Mutational analysis of a minibinder against a PTS lactose/cellobiose IIA subunit

The target was subunit IIA of a Lentilactobacillus PTS lactose/cellobiose transporter, part of a bacterial system that couples sugar uptake to phosphorylation. The site was a helical surface with a hydrophobic centre and polar, charged margins.

Target sequence: MKDAELNQISMTMLSQAGKAKKNIQEALVVMEQSEADADRVAEYLGNAHEALVEAHKAQNRAIKHSDTLTYSLLFTHAQDTLMNTEEGLFLVQHFIKIINNKLK

Starting binder, 94 residues: MTIKELVVFFAKLYAKAYADNPRFQEIMKNPENMTAEDLEYLLDVIAEQAETPEGREALLRVIEAIENGEIDVDSENADAQLAAVLKEAGIPLN

Modelled complex:
């Protein structure tokens, strides 16, 4: 796998991770409203999940060729960004569970 | 309990790691003044720490403790309950 293909994979990962992060942010904005709309929160988090699925598909293309994969700071940054975004989604999902249980 | 209050509570798990960080300290001193950007910052802090085995162990233990009633996040005793749970689990606050 050569520089141009790895750069495109890395940019796809970053773009999809950025889309996921934006949707997580929008879910948080909705959650701060006094009458938070649970359907809107779920929609934003669903969009974030779908974006992360696309980012992982791109990452898997690079990993499939790992024996020929050249070192790339861009790809390393993309992998780190993707991991951080996944942890962010995980956290928000658990915080929603905690908040919902306290409203019972 | 609001999402802001919950994020602030979880950020306490990692307060020692950020003891010298002015932005972290200012947010934690005045959480009612937290902007949306500050909330994102605290979430990034928690997420980054949870990428480590030790940070993730602490996070998961606290989530479990809240879910099973060992910690009541709405109680004035929530901070003491947090410390007790981590001490019993052998997880140092870092």
């Amino acid at each position: 796998m050569k520089d141009a293909e790895l750069n495109q994979i890395s940019m796809t990962m970053l773009s999809q991770a950025g889309k996921a992060k934006k949707n997580i942010q929008e879910a948080l904005v909705v959650m701060e409203q006094s009458e938070a709309d649970a359907d809107r929160v779920a929609e934003y988090l669903g969009n974030a999940h779908e974006a992360l699925v696309e980012a992982h598909k791109a990452q898997n293309r690079a990993i499939k060729h790992s024996d020929t994969l050249t070192y790339s700071l861009l790809f390393t940054h993309a992998q780190d960004t993707l991991m951080n975004t996944e942890e962010g989604l995980f956290l928000v999902q658990h915080f929603i569970k905690i908040i919902n249980n306290k409203l019972k | 309990m609001t999402i802001k209050e919950l994020v602030v509570f979880f950020a306490k798990l990692y307060a020692k790691a950020y003891a010298d960080n002015p932005r972290f300290q200012e947010i934690m001193k005045n959480p009612e003044n937290m902007t949306a950007e500050d909330l994102e910052y605290l979430l990034d802090v928690i997420a980054e720490q949870a990428e480590t085995p030790e940070g993730r162990e602490a996070l998961l233990r606290v989530i479990e403790a809240i879910e099973n009633g060992e910690i009541d996040v709405d109680s004035e005793n929530a901070d003491a309950q947090l410390a007790a749970v981590l001490k019993e689990a052998g997880i140092p606050l870092n």

All structures and effects reported here were computed, and none was confirmed by experiment. Each candidate was made from the best design so far and compared with it. All mutations were in the binder, which met the target mainly through helices 1, 3 and 4.

The first candidate combined E51D and L59Y. Binder Glu51 had touched target Met83 and hydrogen-bonded to the Asn84 backbone, while Leu59 lay against target Leu91. The result was a large predicted loss. Tyr59 added contact with target Phe90 and a hydrogen bond to Glu87, but the shorter Asp51 lost its hydrogen bond and sat near that same glutamate, suggesting charge repulsion.

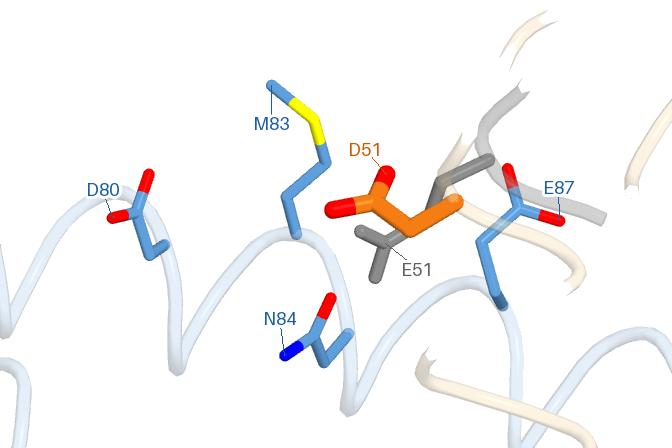
E51D near target Met83, Asn84 and Glu87, with the old side chain gray, the new one orange and target residues blue. The close-ups each come from a single predicted structure, whose polar contacts are dashed; only those that persist from model to model count as bonds in the text.

Next came L6F, at a helix 1 leucine nestled against target Phe95, Ile98 and Ile99, and D74T, at a loop residue grazing target Lys102. The modelled interface deteriorated sharply. The binder could no longer be placed reliably, perhaps because an aromatic ring did not fit the leucine's space.

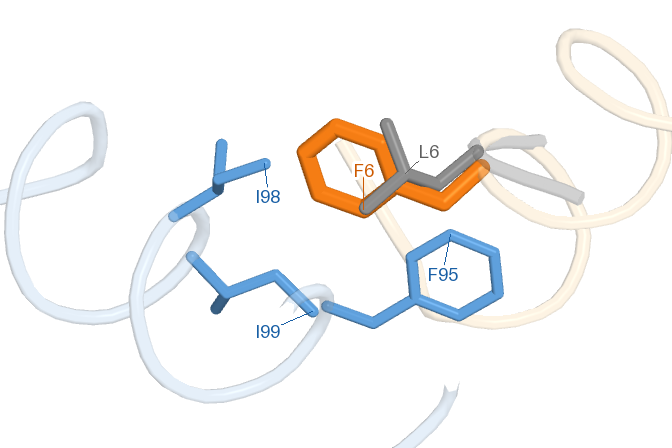
L6F beside target Phe95, Ile98 and Ile99.

E40R replaced a helix 3 glutamate hydrogen-bonded to target Gln25, and E51Q altered the contact with target Met83 and Asn84. The prediction was essentially unchanged. Both new side chains stayed against their partners without the hydrogen bonds, so those bonds appeared dispensable.

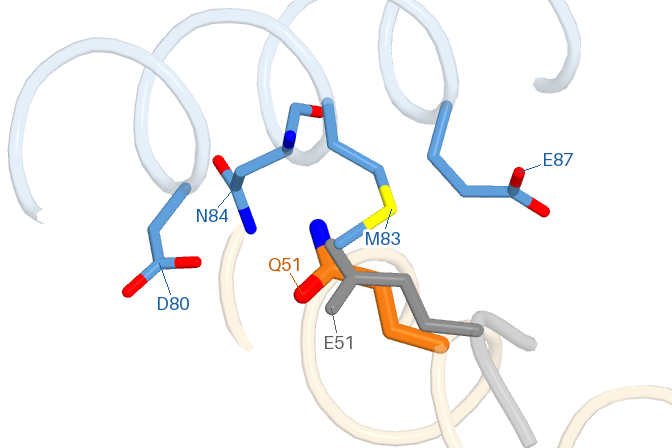
E51Q with target Met83, Asn84 and Glu87.

I3L, L6Q and E40K were tested together. Binder Ile3 had contacted target Leu28, Met31, Glu32, Phe95 and Ile99, Leu6 shared that patch, and Glu40 bonded to target Gln25. The modelled interaction became far weaker, with no dependable binding position. Putting a polar amide among hydrophobic side chains at position 6 was one plausible cause.

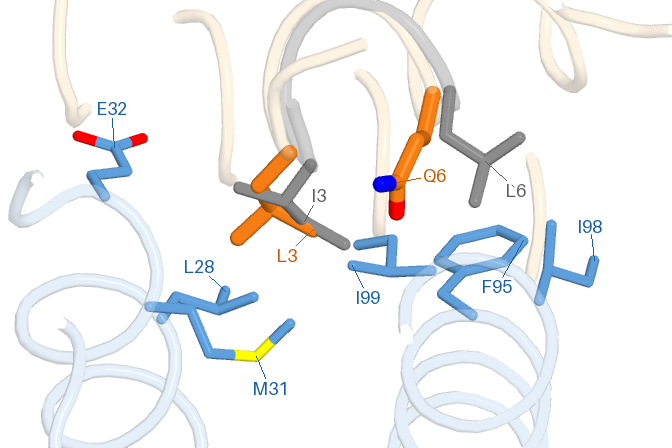
I3L and L6Q laid onto the earlier design's pose, near target Leu28, Phe95, Ile98 and Ile99.

Another candidate paired L6R, in the same hydrophobic patch, with R56Q, at a helix 4 arginine that formed a salt bridge with target Glu87. A large predicted loss followed, and the binding arrangement was uncertain. Either burying a charge or removing the salt bridge could have been responsible.

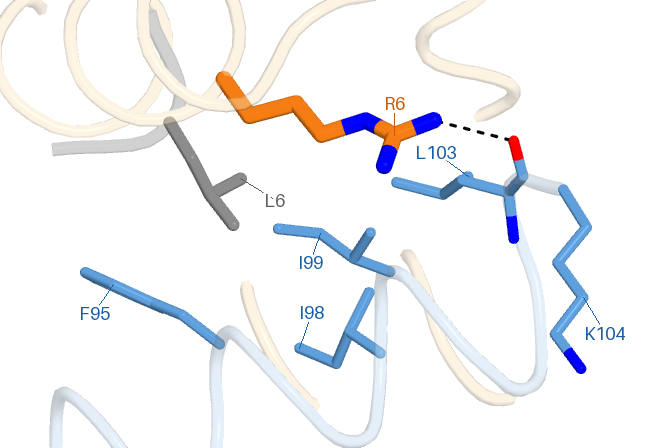
L6R near target Phe95, Ile98 and Ile99.

V7K changed a valine resting on target Phe95, while E40S and E51D shortened the residues facing target Gln25 and Asn84. The modelled interface deteriorated severely, leaving no trustworthy placement. Lysine probably suited the aromatic surface poorly, although Asp51 had also featured in an earlier large loss.

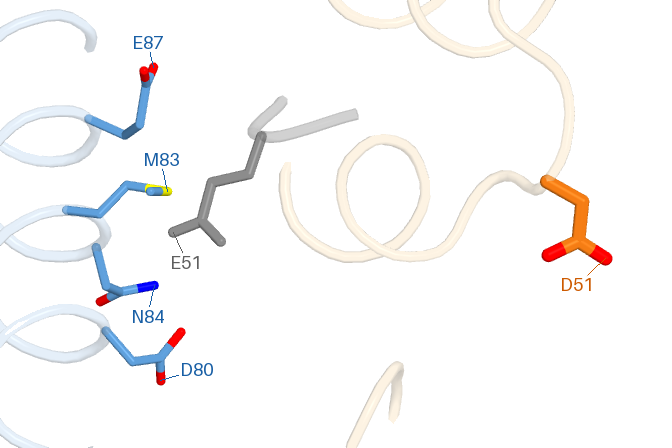
E51D laid onto the earlier design's pose, near target Met83, Asn84 and Glu87.

F10A removed a helix 1 ring that touched target Phe95 and Ile98, and E51L replaced the glutamate beside target Met83 and Asn84. The modelled interaction got weaker. Leu51 kept those neighbours and added Glu87, but Ala10 no longer reached Ile98, so lost hydrophobic coverage was a likely explanation.

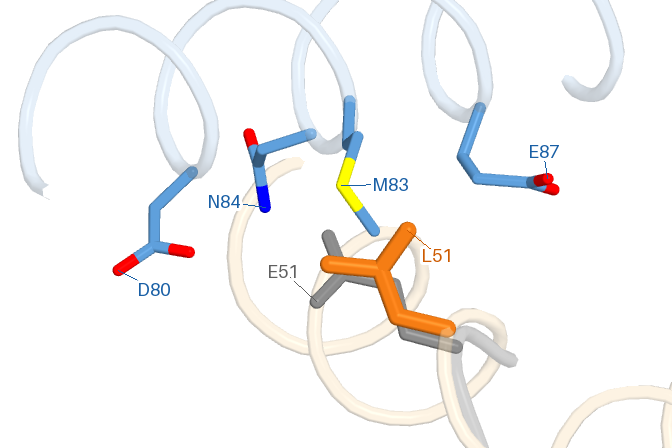
E51L with target Met83, Asn84 and Glu87.

E51Q, again at the contact with target Met83 and Asn84, was then combined with V73W, at a loop valine that only brushed target Lys102. This gave a predicted gain, and both mutations were carried forward. Gln51 stayed against Met83, and Trp73 reached target Ile98. Since E51Q had appeared in a neutral candidate, the tryptophan's added hydrophobic contact was the likelier source, though it was not tested alone.

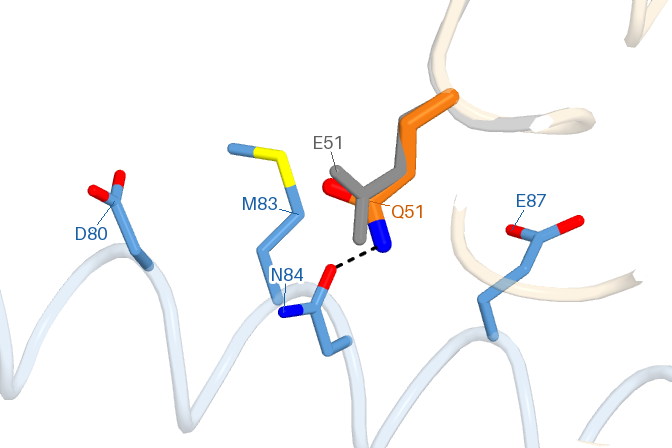
E51Q near target Asp80, Met83, Asn84 and Glu87.

L6F, against target Phe95, Ile98 and Ile99, was next paired with L39V, at a helix 3 leucine in marginal contact with target Leu28. The predicted loss was large, and the binder had no well-defined position. This result with a different partner mutation strengthened the inference that position 6 needed leucine's shape as well as its hydrophobicity.

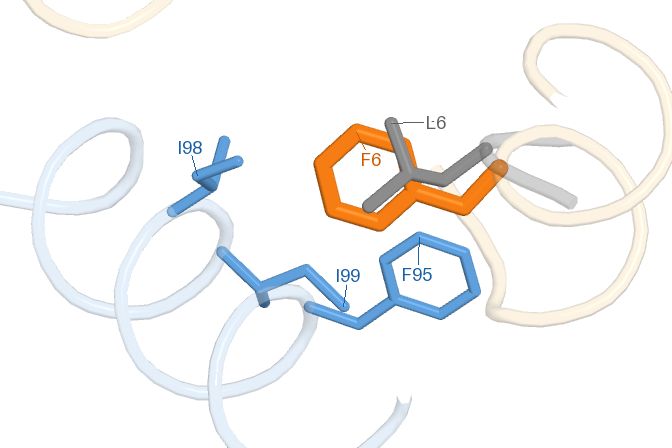
L6F among target Phe95, Ile98 and Ile99.

E5S changed a residue without persistent target contact. It came with E40M, at a glutamate that by then made a salt bridge with target Lys21 and a hydrogen bond to Gln25. The modelled interface improved, and the pair was retained. Ser5 remained uninvolved, while Met40 lay along target Lys21, Ile24 and Gln25. Its flexible nonpolar chain probably more than repaid the lost polar bonds.

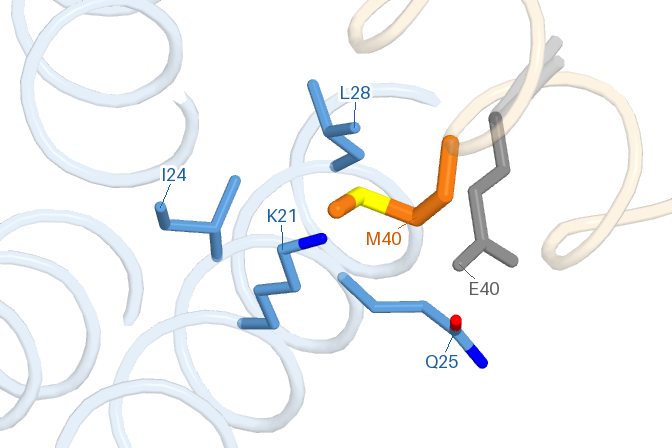
E40M with target Lys21, Ile24, Gln25 and Leu28.

K4E reversed the charge of a lysine that touched target Glu32 and bonded to it through the backbone, and L59W enlarged the residue on target Leu91. The outcome was a predicted loss. Trp59 extended to target Phe90 and His94, but Glu4 put a negative charge beside Glu32, and the backbone bonds from binder positions 3 and 4 disappeared. Repulsion may have outweighed the extra packing.

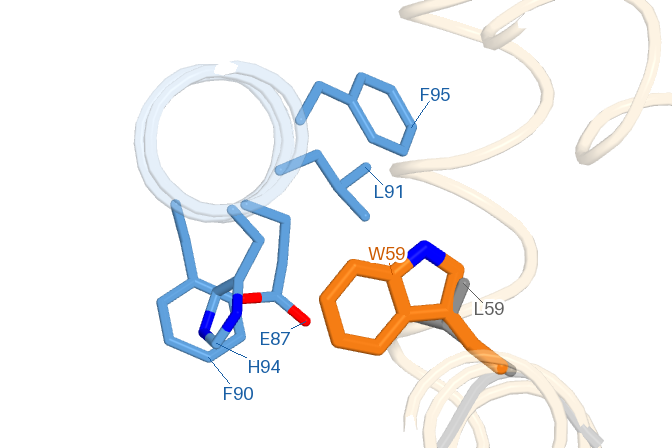
L59W near target Phe90, Leu91 and His94.

L39F and I46F introduced rings at helix 3 positions contacting target Leu28 and Leu91, respectively. The modelled interaction stayed about as strong. Both rings reached target Phe95, but binder Ile3 lost contact with target Leu28 and Glu32, which suggested that packing had merely been redistributed.

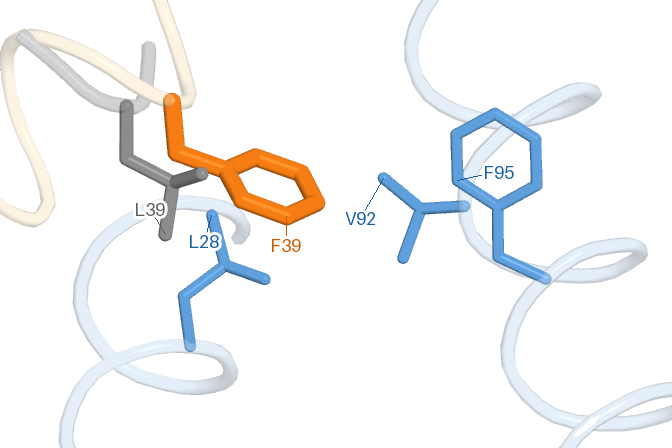
L39F with target Leu28, Val92 and Phe95.

I3M altered the isoleucine spanning the target patch from Leu28 to Ile99, and A47R lengthened an alanine next to target Glu87. No clear predicted change resulted. Met3 traded target Leu28 and Glu32 for Ile96, while Arg47 formed a salt bridge with Glu87 and a hydrogen bond to Asn84. Loss of the bridge from binder Asp44 to target Lys21 may have offset these additions.

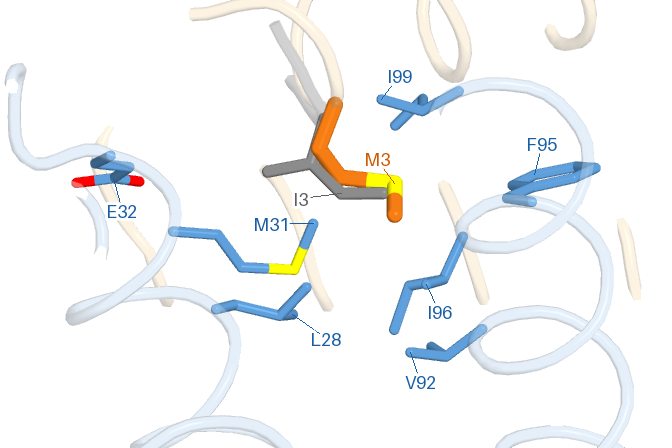
I3M near target Met31, Phe95, Ile96 and Ile99.

The following candidate carried V7I, E37D and I63T. Binder Val7 had touched target Phe95, Glu37 had skimmed target Gln25, and Ile63 had rested on target His94. The modelled interaction got stronger, making this the best design so far. Ile7 also reached target Leu28, Asp37 hydrogen-bonded to Gln25, and Thr63 hydrogen-bonded to His94. Each suited the polarity of its surroundings, but their contributions could not be separated.

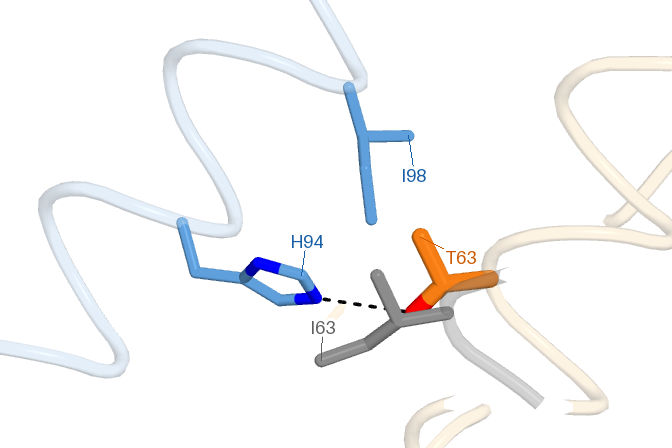
I63T beside target His94 and Ile98.

A47L enlarged the alanine at target Glu87, and E48D shortened a residue with a backbone hydrogen bond to target Asn84. The modelled interface deteriorated. Leu47 added target Gly88 and Leu91, but Asp48 lost steady contact, and binder Ile7, Met40 and Leu43 each gave up some packing. The bulkier leucine may have displaced helix 3.

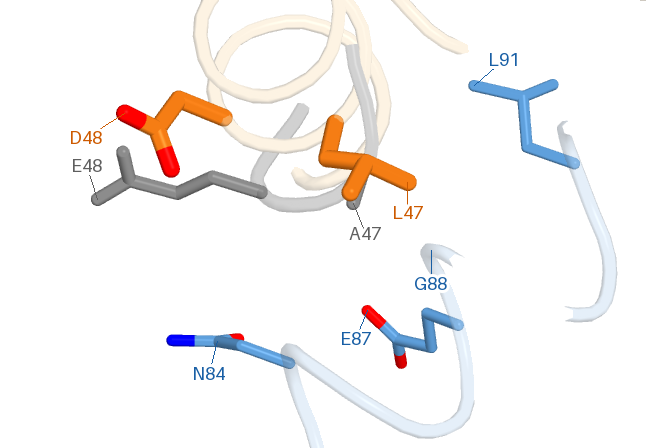
A47L and E48D near target Asn84, Glu87, Gly88 and Leu91.

I3K and F10V changed the helix 1 residues flanking target Phe95, which also reached Ile99 and Ile98, respectively, and E48D again altered the Asn84 contact. The modelled interaction weakened greatly. Lys3 and Asp48 made no stable contacts, and Val10 kept only Phe95. A charge in place of Ile3 probably dislodged the start of helix 1 from the hydrophobic patch.

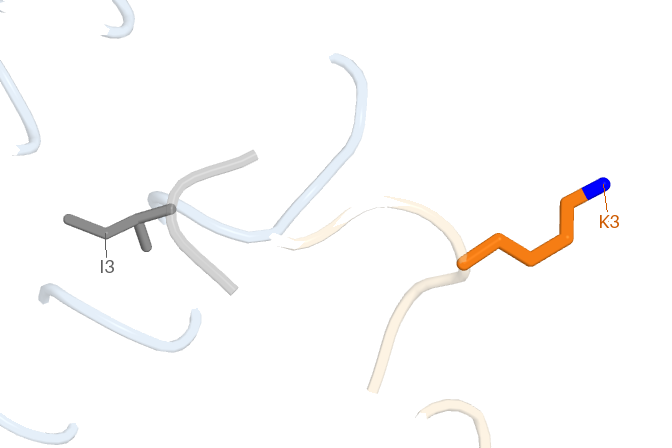
I3K with the old binder laid onto the new pose, where no target residue is close enough to be drawn.

F10L, I46F and Q51M were then combined. Binder Phe10 had covered target Phe95 and Ile98, Ile46 had touched target Leu91 and Phe95, and Gln51 now hydrogen-bonded to target Asn84 beside Glu87. A predicted loss resulted. Leu10 and Phe46 each retained only Phe95, and Met51 exchanged its partners for target Met83. Like alanine and valine, leucine at position 10 fell short of Ile98, a possible common cause.

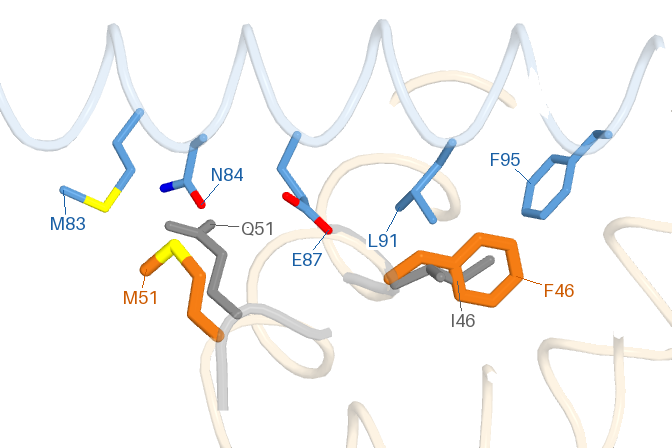
Q51M and I46F with target Met83, Asn84, Leu91 and Phe95.

L39I changed the leucine on target Leu28, and L43F the leucine on target Gly88, Leu91 and Val92. The modelled interaction got weaker. Phe43 spread to target Ile24, Leu28 and Phe95, but Ile39 shifted to target Glu32, binder Ile7 left Leu28, and binder Asp37 lost its bond to Gln25. The ring may have crowded out its neighbours.

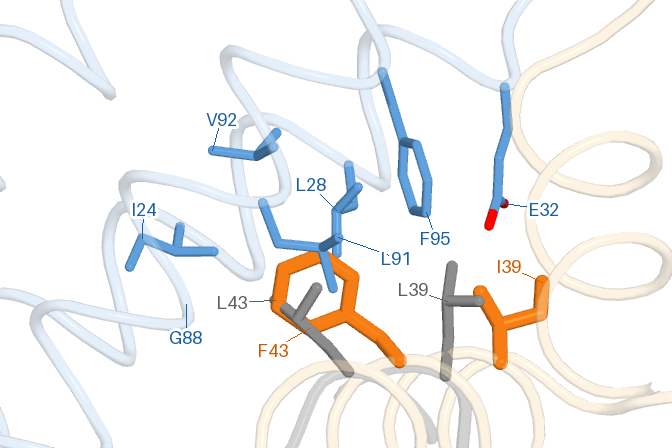
L43F and L39I near target Leu28, Glu32, Leu91 and Phe95.

I7V trimmed the isoleucine on target Leu28 and Phe95, and D44A removed the aspartate paired with target Lys21. The modelled interface deteriorated. Val7 kept only Phe95, Ala44 merely grazed target Asn84, and the backbone bond of binder Glu48 vanished. Reduced packing and the missing salt bridge could both have contributed.

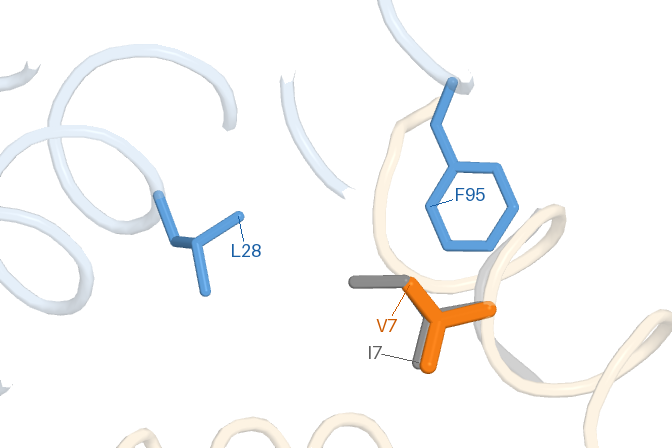
I7V beside target Leu28 and Phe95.

The best design overall carried E5S, V7I, E37D, E40M, E51Q, I63T and V73W. It represented a large predicted gain over the start, and its interface was modelled with confidence, although the Trp73 contact with target Ile98 did not persist.

Final sequence: MTIKSLIVFFAKLYAKAYADNPRFQEIMKNPENMTADDLMYLLDVIAEQAQTPEGREALLRVTEAIENGEIDWDSENADAQLAAVLKEAGIPLN

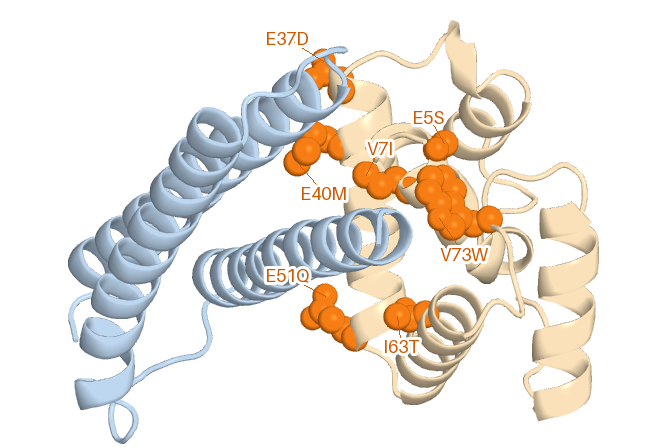
The final complex, with the target pale blue, the binder pale orange and side chains that differ from the start shown as orange spheres.

The predictions favored hydrophobic coverage of target Phe95 and its neighbours Leu28, Ile98 and Ile99. On the binder, this meant isoleucine or methionine at position 3, leucine at 6, isoleucine at 7 and phenylalanine at 10. Aliphatic residues at 43, 46 and 59 covered target Leu91, and methionine at 40 reached Ile24. At the margins, the favored design paired binder Asp44 with target Lys21, Arg56 with Glu87, and Asp72 and Asp74 with Lys102, and made hydrogen bonds from Asp37 to Gln25, Gln51 to Asn84 and Thr63 to His94. Because mutations were always combined, these preferences remain inferences. The predictions argued against charges at binder positions 3, 6 and 7, replacing Leu6, shrinking Phe10, and placing acidic residues close to target Glu32 or Glu87. Extra bulk near the centre brought no predicted benefit when it cost neighbouring contacts.